# Nanobody swaps against a periplasmic protein

Target, a periplasmic protein (the sequence may be one domain of it): MEKKITLYIVALASVVSAIDAESVKVTDGIHAVKTGVEIDGVPFTSKRQALDAVELTAKFGLETVVCSQKRVVKLA

Starting nanobody, numbered sequentially along the chain: QVQLVESGGGLVQPGRSLRLSCAASGYISSDKPVAWYRQAPGKQRELVASIINEDFIVYADSVKGRFTISRDNGKNTVYLQMNSLKPEDTAVYYCNVYKTKYWGQGTQVTVSS

Predicted starting complex, target first:
């Protein structure tokens, strides 16, 4: 049995800007990235936690964004 | 509600090392950022380092390469290893779980000849 989950990946803005534009749709500040595209970032299962991470990294002078991506997980 | 207690501060000469501890009264989820702050007299509290999760660590530019933040597996303790200490590192150091209101008394670090 397979289940789709949504991950919220925090990545440097420069990393996300390098992704092919056809693979990314931005809605309400979230970069929805096509399934299967590699994102060099840190995944979270909670949107709030990812947004908090972006806010905190901004206080250190890092420019990061939240990407959303659906991934398939097999249930044992 | 988790409470954090800072320890490990002291008076040391420039160039020496200290290891600060931040002991939690309970479990801290690995998804909750923990940060070290410092406050020198007459200045605003500033961020020093944060462990956002075990794979995501950030440092202030002034401490990069000298300070290391880490978290002890299973013991609810966050550390700040401070190497190559400078007089400008003199401050009271605090740890805090991001976006919580509890602040302990902190631990004093004094770097002086």
């Amino acid at each position: 049995m397979e289940k789709k989950i949504t991950l919220y990946i925090v990545a440097l803005a420069s990393v996300v800007s390098a992704i092919d534009a056809e693979s990314v749709k931005v809605t309400d500040g979230i970069h929805a990235v096509k399934t299967g595209v590699e994102i060099d970032g840190v995944p979270f299962t909670s949107k709030r936690q990812a947004l908090d991470a972006v806010e905190l990294t901004a206080k250190f002078g890092l420019e990061t964004v939240v990407c959303s991506q659906k991934r398939v997980v097999k249930l044992a | 509600q988790v409470q954090l207690v800072e320890s490990g501060g002291g008076l040391v000469q420039p160039g020496r090392s200290l290891r600060l501890s931040c002991a939690a009264s309970g479990y801290i989820s690995s998804d909750k950022p923990v940060a070290w702050y410092r406050q020198a007299p007459g200045k605003q509290r500033e961020l020093v380092a944060s462990i956002i999760n075990e794979d995501f660590i950030v440092y202030a530019d002034s401490v990069k390469g000298r300070f290391t933040i880490s978290r002890d597996n299973g013991k609810n303790t966050v550390y700040l290893q401070m190497n190559s200490l400078k007089p400008e590192d003199t401050a009271v150091y605090y740890c805090n779980v991001y976006k919580t209101k509890y602040w302990g008394q902190g631990t004093q670090v004094t770097v002086s000849s």

Every structure and every outcome described here is computed by a model; none of it has been measured in a laboratory.

## Trial 1: N53L

This swap replaces a polar asparagine in CDR2 with leucine, a greasy side chain of similar size. The modelled interaction gets weaker, and the starting design stays as the reference. In that design, binder Asn53 has only a marginal contact with target Val42 and Phe44. The model does not place the leucine variant reliably, so there are no new contacts to compare. Leucine might be expected to suit two hydrophobic neighbors, yet the prediction goes the other way, and the contacts do not say why.

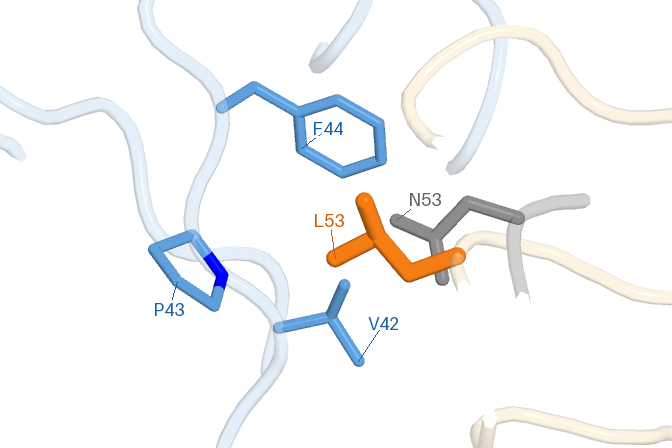
Close-up of N53L, with the old side chain in gray, the new one in orange and target residues Val42, Pro43 and Phe44 in blue. Throughout, dashed lines are the polar contacts of just the one model drawn; the text follows the consensus of the predictions, so the two can differ.

## Trial 2: D31E + K99H

Two swaps arrive together. D31E, in CDR1, keeps the negative charge and lengthens the side chain; K99H, in CDR3, replaces lysine with histidine. The pair is predicted to bind far more weakly, so the reference does not change. There, binder Asp31 rests against target Gln49, while binder Lys99 forms salt bridges with target Asp52 and Glu55. No dependable placement comes out for the double variant, so the fate of those contacts is unknown. Nor can the loss be assigned to either swap from this trial alone.

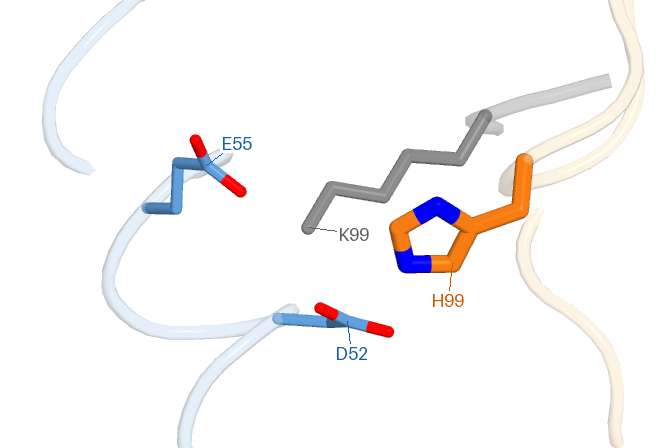
Close-up of K99H, laid onto the earlier design's pose, near target residues Asp52 and Glu55.

## Trial 3: K99H

Here the CDR3 swap is made by itself, with Asp31 left in place. It is expected to reduce affinity by a large margin, and the reference stands. K99H alone is therefore enough for a large predicted loss in this design, though what D31E contributed in the previous trial remains open. Binder Lys99 bridges two acidic target residues, Asp52 and Glu55. Histidine is mostly uncharged at neutral pH, so a likely reason is that it answers those two negative charges less well. The variant again lacks a trustworthy pose, which leaves that as an inference.

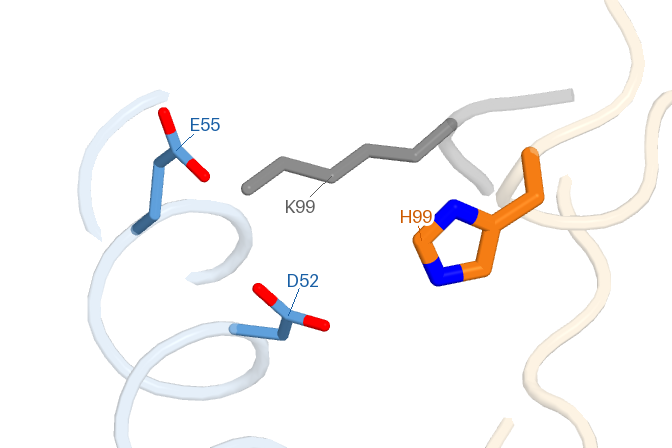
Close-up of K99H, laid onto the earlier design's pose, with target residues Asp52 and Glu55.

## Trial 4: Y59W

Tyr59 lies near the end of CDR2, and this swap exchanges it for tryptophan, a larger aromatic. Predicted binding is about the same, and the reference is kept. The tyrosine only grazes target Phe60, and the tryptophan does no more. Elsewhere, binder Asn53 now leans on target Phe44, without a visible benefit. The simplest reading is that a side chain at the margin of the interface has little to gain from extra aromatic surface.

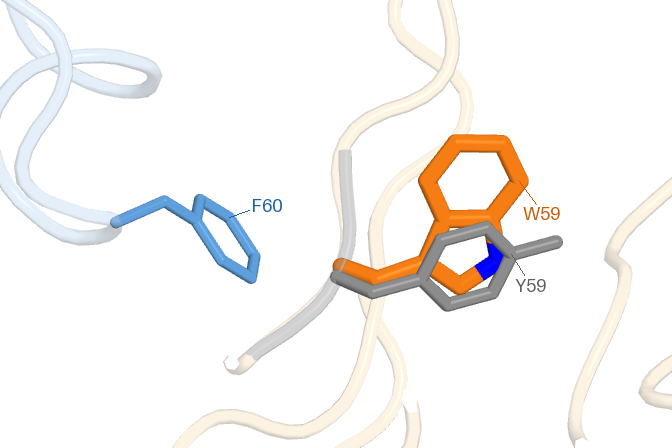
Close-up of Y59W beside target residue Phe60.

## Trial 5: V58Y

This swap puts a bulky aromatic tyrosine in place of the compact Val58 in CDR2. It is predicted to weaken binding severely, and the reference is unchanged. Binder Val58 sits against target Phe60 and Leu62, a small hydrophobic side chain on a hydrophobic patch. With tyrosine there, the model settles on no reliable arrangement. Tyrosine's greater size may be too much for this spot, but without a dependable pose that cannot be checked.

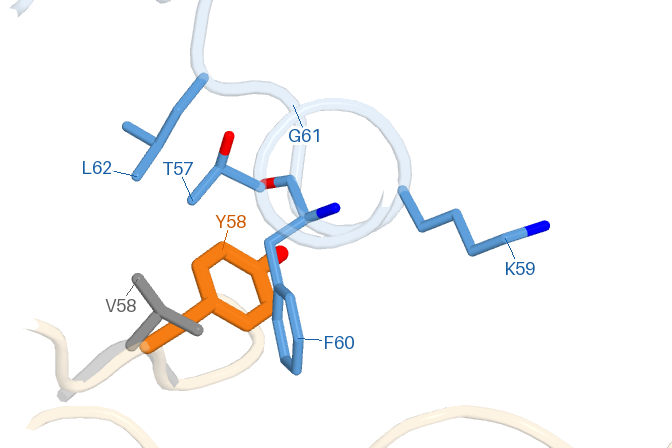
Close-up of V58Y, laid onto the earlier design's pose, near target residues Thr57, Lys59, Phe60, Gly61 and Leu62.

## Trial 6: D31E + P33L

Both swaps fall in CDR1: D31E extends an acidic side chain, and P33L exchanges proline for the larger, flexible leucine. Together they are predicted to strengthen binding, and the double variant becomes the new reference.

Binder residue 31 changes partners. Asp31 touches target Gln49, whereas Glu31 lies against target Phe44 and Thr45 and hydrogen-bonds to the Thr45 side chain and to the backbone of Thr45 and Ser46. Binder residue 33 broadens its reach: Pro33 meets only target Leu56, while Leu33 also covers Phe44, Asp52 and Ala53. Around them, binder Ile52 trades Leu56 for Val42 and Thr57, Asn53 gains Val42, and Phe56 loses Val10. A longer acid and a larger hydrophobic side chain could each plausibly help, but the trial does not separate them.

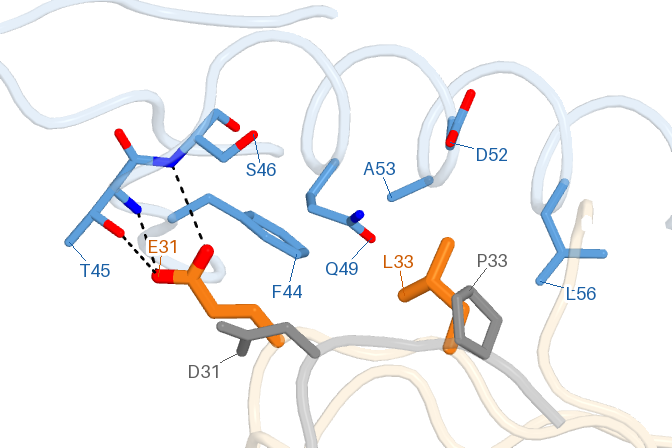
Close-up of P33L and D31E with target residues Phe44, Thr45, Ser46, Gln49, Asp52, Ala53 and Leu56.

## Trial 7: V58P

CDR2 position 58 comes up again, this time with proline replacing valine. The result is a predicted gain, and this variant, which also carries Glu31 and Leu33, becomes the reference. The contacts do not explain it. Binder Val58 touches target Phe60 and Leu62; Pro58 keeps Phe60 and loses Leu62. Binder Lys99 also gives up its packing against target Asp52. On contacts alone this looks like a small retreat, so the source of the improvement remains unclear.

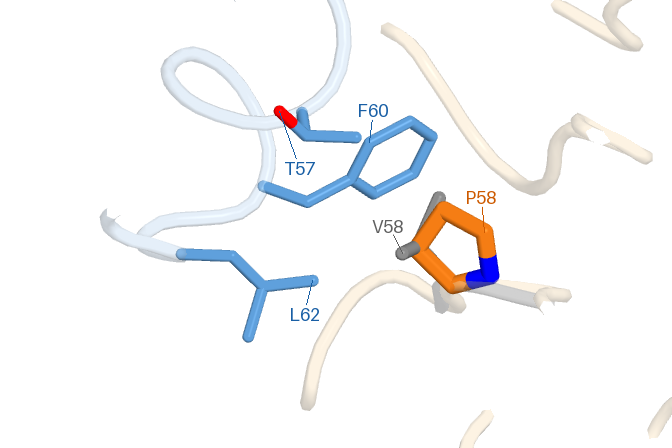
Close-up of V58P near target residues Thr57, Phe60 and Leu62.

## Trial 8: I57R + K99H

I57R introduces a positive charge in CDR2, and K99H returns to CDR3, now in the updated background. The modelled interaction is essentially level with the reference, which is retained. Neither Ile57 nor Arg57 has a lasting contact with the target. At position 99, the salt bridge from Lys99 to target Glu55 gives way to histidine hydrogen bonds with target Asp52 and Glu55, plus packing against Asp52.

K99H brought a large predicted loss in the starting design, but not here. Histidine's polar ring can evidently still serve the two acids in this model. Whether the changed background or Arg57 makes the difference cannot be told.

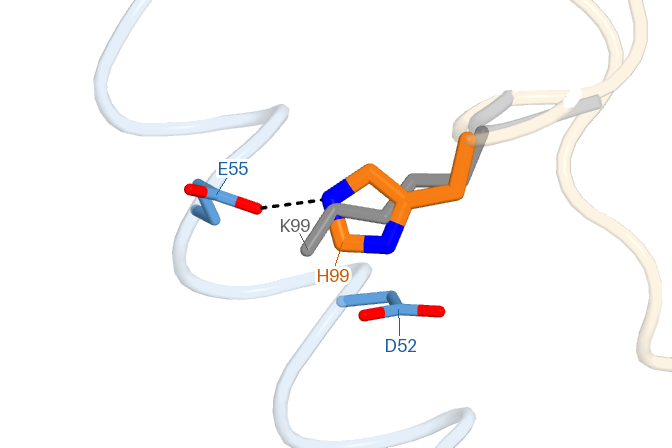
Close-up of K99H with target residues Asp52 and Glu55.

## Trial 9: Y59F + Y98Q

Y59F removes a hydroxyl at the edge of CDR2, and Y98Q replaces a CDR3 aromatic with a polar, non-aromatic side chain. The pair is predicted to bind much more weakly, and the reference holds. Residue 59 has the same slight contact with target Phe60 before and after.

The larger change is at position 98. Binder Tyr98 covers target Asp52, Glu55, Leu56 and Lys59 and hydrogen-bonds to Glu55. Gln98 keeps Asp52 and Leu56, gains a hydrogen bond to the Asp52 backbone, and loses contact with Glu55 and Lys59. The loss of aromatic surface is a reasonable suspect, although the two swaps are tested together.

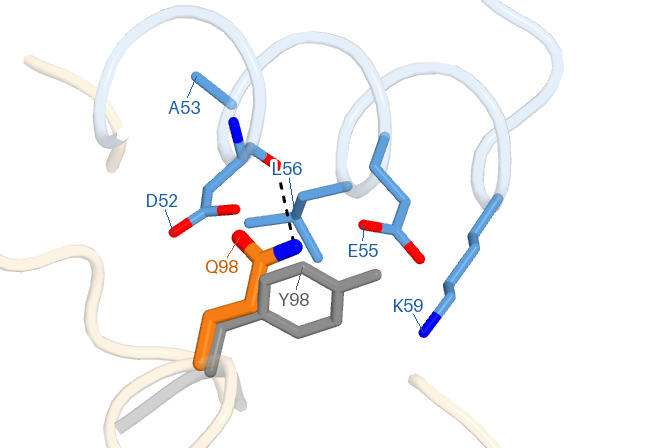
Close-up of Y98Q with target residues Asp52, Ala53, Glu55, Leu56 and Lys59.

## Trial 10: E31N + N53Y

E31N takes the negative charge out of CDR1, while N53Y places an aromatic in CDR2. Affinity is expected to drop sharply, leaving the reference as it was. Binder Glu31 loses its hydrogen bonds to target Thr45 and its contact with Phe44; Asn31 turns to target Gln49 instead, the same neighbor the original Asp31 had. Tyr53 keeps Val42 and adds Pro43, and binder Ile52 regains Leu56. The added contacts do not make up for the loss, which may reflect asparagine being shorter and uncharged, but the pairing prevents a firm assignment.

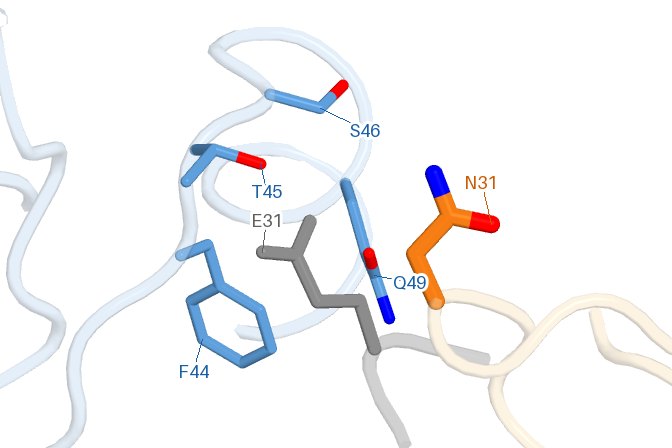
Close-up of E31N with target residues Phe44, Thr45, Ser46 and Gln49.

## Trial 11: L33I + I52L

These swaps exchange one branched hydrophobic for another, at position 33 in CDR1 and position 52 in CDR2. Predicted binding barely moves, and the reference remains. Ile33 retains target Phe44, Ala53 and Leu56 but drops Asp52; Leu52 keeps both of Ile52's partners, Val42 and Thr57. Nearby, binder Phe56 exchanges Thr64 for Leu12, and Lys99 rests on Asp52. Similar size and greasiness probably account for the even result.

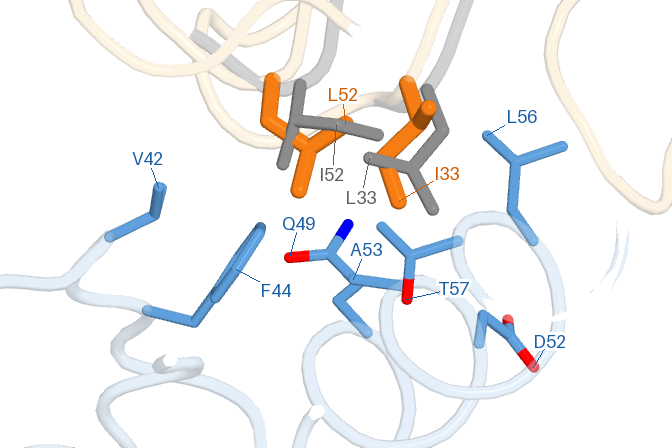
Close-up of L33I and I52L with target residues Val42, Phe44, Gln49, Asp52, Ala53, Leu56 and Thr57.

## Trial 12: L33I + K99D

L33I appears again, now beside K99D, which reverses the charge in CDR3. The modelled interaction gets far weaker, and the reference stays put. Binder Lys99 pairs with target Glu55; Asp99 instead brings a negative charge close to target Asp52. Ile33 keeps Phe44 and Ala53 but loses Asp52 and Leu56, while binder Ile52 lets go of Thr57 and Tyr98 lets go of Lys59. Repulsion between like charges is the likeliest cause, especially as L33I was tolerated alongside I52L, but K99D is not tested alone.

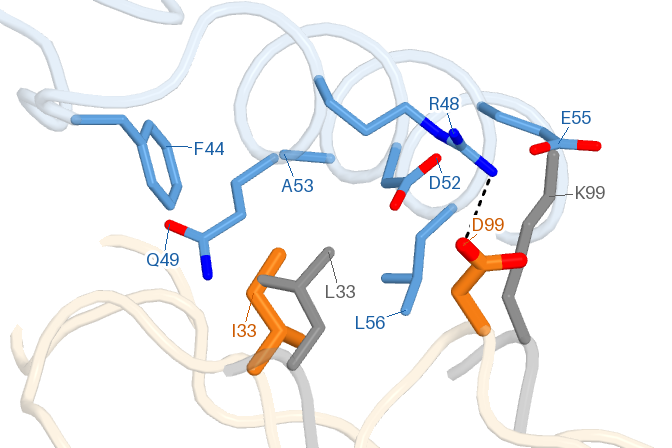
Close-up of L33I and K99D with target residues Phe44, Arg48, Gln49, Asp52, Ala53, Glu55 and Leu56.

## Trial 13: E31L

This single swap replaces the CDR1 glutamate with a hydrophobic leucine. It is predicted to bind more weakly, so the reference is kept. Binder Glu31 contacts target Phe44 and Thr45 and hydrogen-bonds to Thr45; Leu31 has no lasting target contact. Binder Ile52 picks up Leu56 and Pro58 picks up Leu62, yet the balance is still negative. Leucine's side chain cannot form hydrogen bonds, which fits the loss.

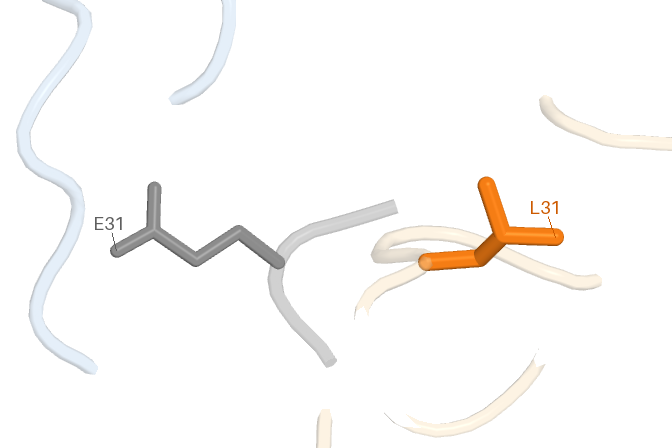
Close-up of E31L, with the old binder laid onto the new pose and no target residue close enough to be drawn.

## Trial 14: T100Y

In CDR3, T100Y replaces a small polar residue with a large aromatic one. No meaningful change in binding is predicted, and the reference carries on. Neither Thr100 nor Tyr100 has a stable contact with the target, so the added bulk has nothing there to work on. The one shift is that binder Lys99 now also rests against target Asp52.

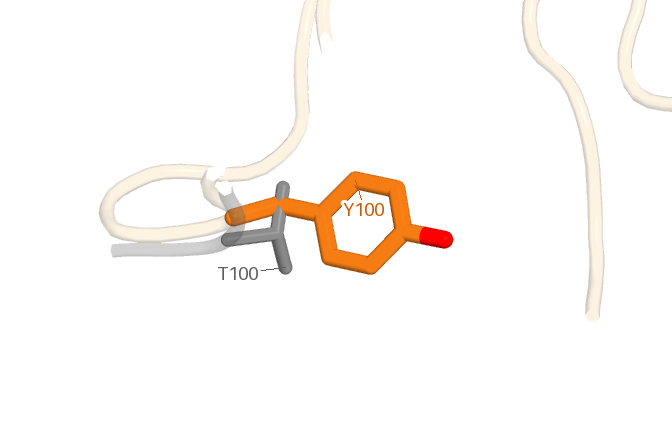
Close-up of T100Y, with no target residue close enough to be drawn.

## Trial 15: L33F + S50L

Two larger hydrophobic side chains go in together: phenylalanine for Leu33 in CDR1 and leucine for Ser50 in CDR2. A large predicted loss follows, and the reference survives. Locally, contacts increase. Phe33 keeps all of Leu33's partners and adds target Gln49; Leu50 keeps Ser50's partner Phe60 and adds Leu56. Binder Lys99 also gains Asp52. But binder Glu31 loses Phe44 and Thr45, including its hydrogen bond to the Thr45 backbone. The extra bulk may disturb that neighboring contact, though which swap matters is unresolved.

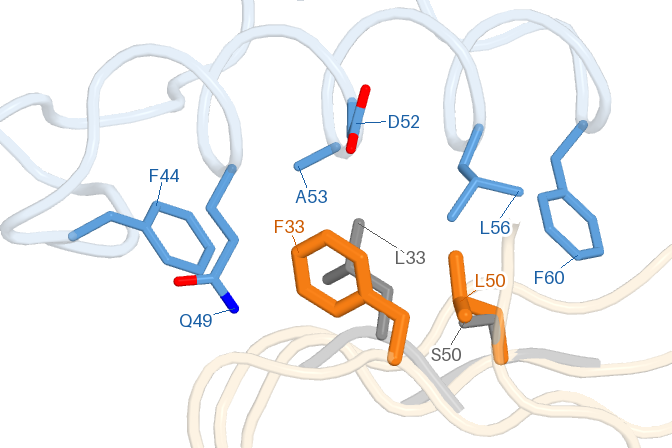
Close-up of L33F and S50L with target residues Phe44, Gln49, Asp52, Ala53, Leu56 and Phe60.

## Trial 16: Y98S

Tyr98 in CDR3 is swapped, by itself, for the much smaller serine. This is predicted to weaken binding greatly, and the reference is not replaced. Binder Tyr98 spans target Asp52, Glu55, Leu56 and Lys59 and hydrogen-bonds to Glu55. Serine is too small to cover that area, a likely reason for the loss, but the model gives no reliable pose to confirm it.

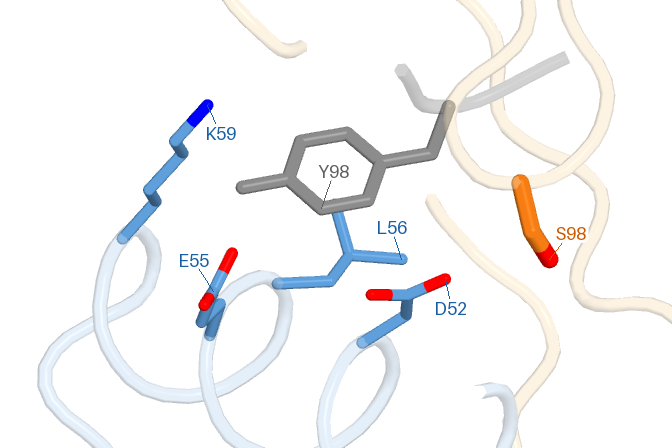
Close-up of Y98S with target residues Asp52, Glu55, Leu56 and Lys59.

## The design that remains

The best design overall is the reference set in trial 7: the starting nanobody with D31E + P33L + V58P. It is predicted to bind far more tightly than the start, and its modelled interface carries moderate confidence.

Final nanobody: QVQLVESGGGLVQPGRSLRLSCAASGYISSEKLVAWYRQAPGKQRELVASIINEDFIPYADSVKGRFTISRDNGKNTVYLQMNSLKPEDTAVYYCNVYKTKYWGQGTQVTVSS

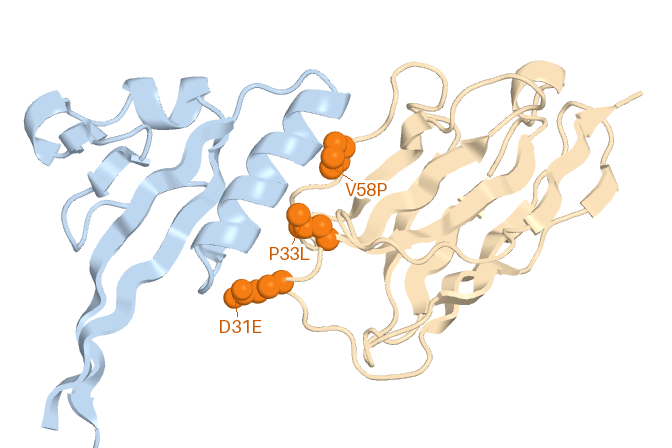
The whole final complex, with the target in pale blue, the binder in pale orange and the side chains that differ from the start as orange spheres.

## What this target favors in a binder

The predictions favor a large aromatic at binder position 98, where Tyr98 spans target Asp52, Glu55, Leu56 and Lys59. Serine alone brings a large predicted loss, and glutamine does too, though alongside Y59F.

Next to it, position 99 faces the acidic pair Asp52 and Glu55. Lysine is the safest choice. Histidine is costly in the starting design but neutral in the later one with Arg57, and a negative charge is best avoided, with the caveat that K99D was paired with L33I.

At position 31, glutamate is favored for its contacts with target Phe44 and Thr45. Leucine alone is worse, and asparagine is much worse in company with N53Y. Position 33 suits a mid-sized hydrophobic: leucine is in the best design, isoleucine holds level when paired with I52L, and phenylalanine does poorly beside S50L. Because D31E and P33L entered together, their separate shares in the gain are unknown.

In CDR2, position 52 accepts isoleucine or leucine against target Val42 and Thr57. Position 58, near target Phe60, favors compact proline over valine and disfavors tyrosine, though the contacts do not explain proline's advantage. Asparagine is best left at position 53, since leucine there is predicted to be worse. Changes at positions 59 and 100, at or beyond the edge of the contact area, offer little: Y59W and T100Y both leave the prediction about where it was.

The broader caution is that more contact is not always better. Added hydrophobic bulk can come with the loss of a polar contact nearby, and the predictions favor keeping the acid at 31, the aromatic at 98 and the positive charge at 99 together.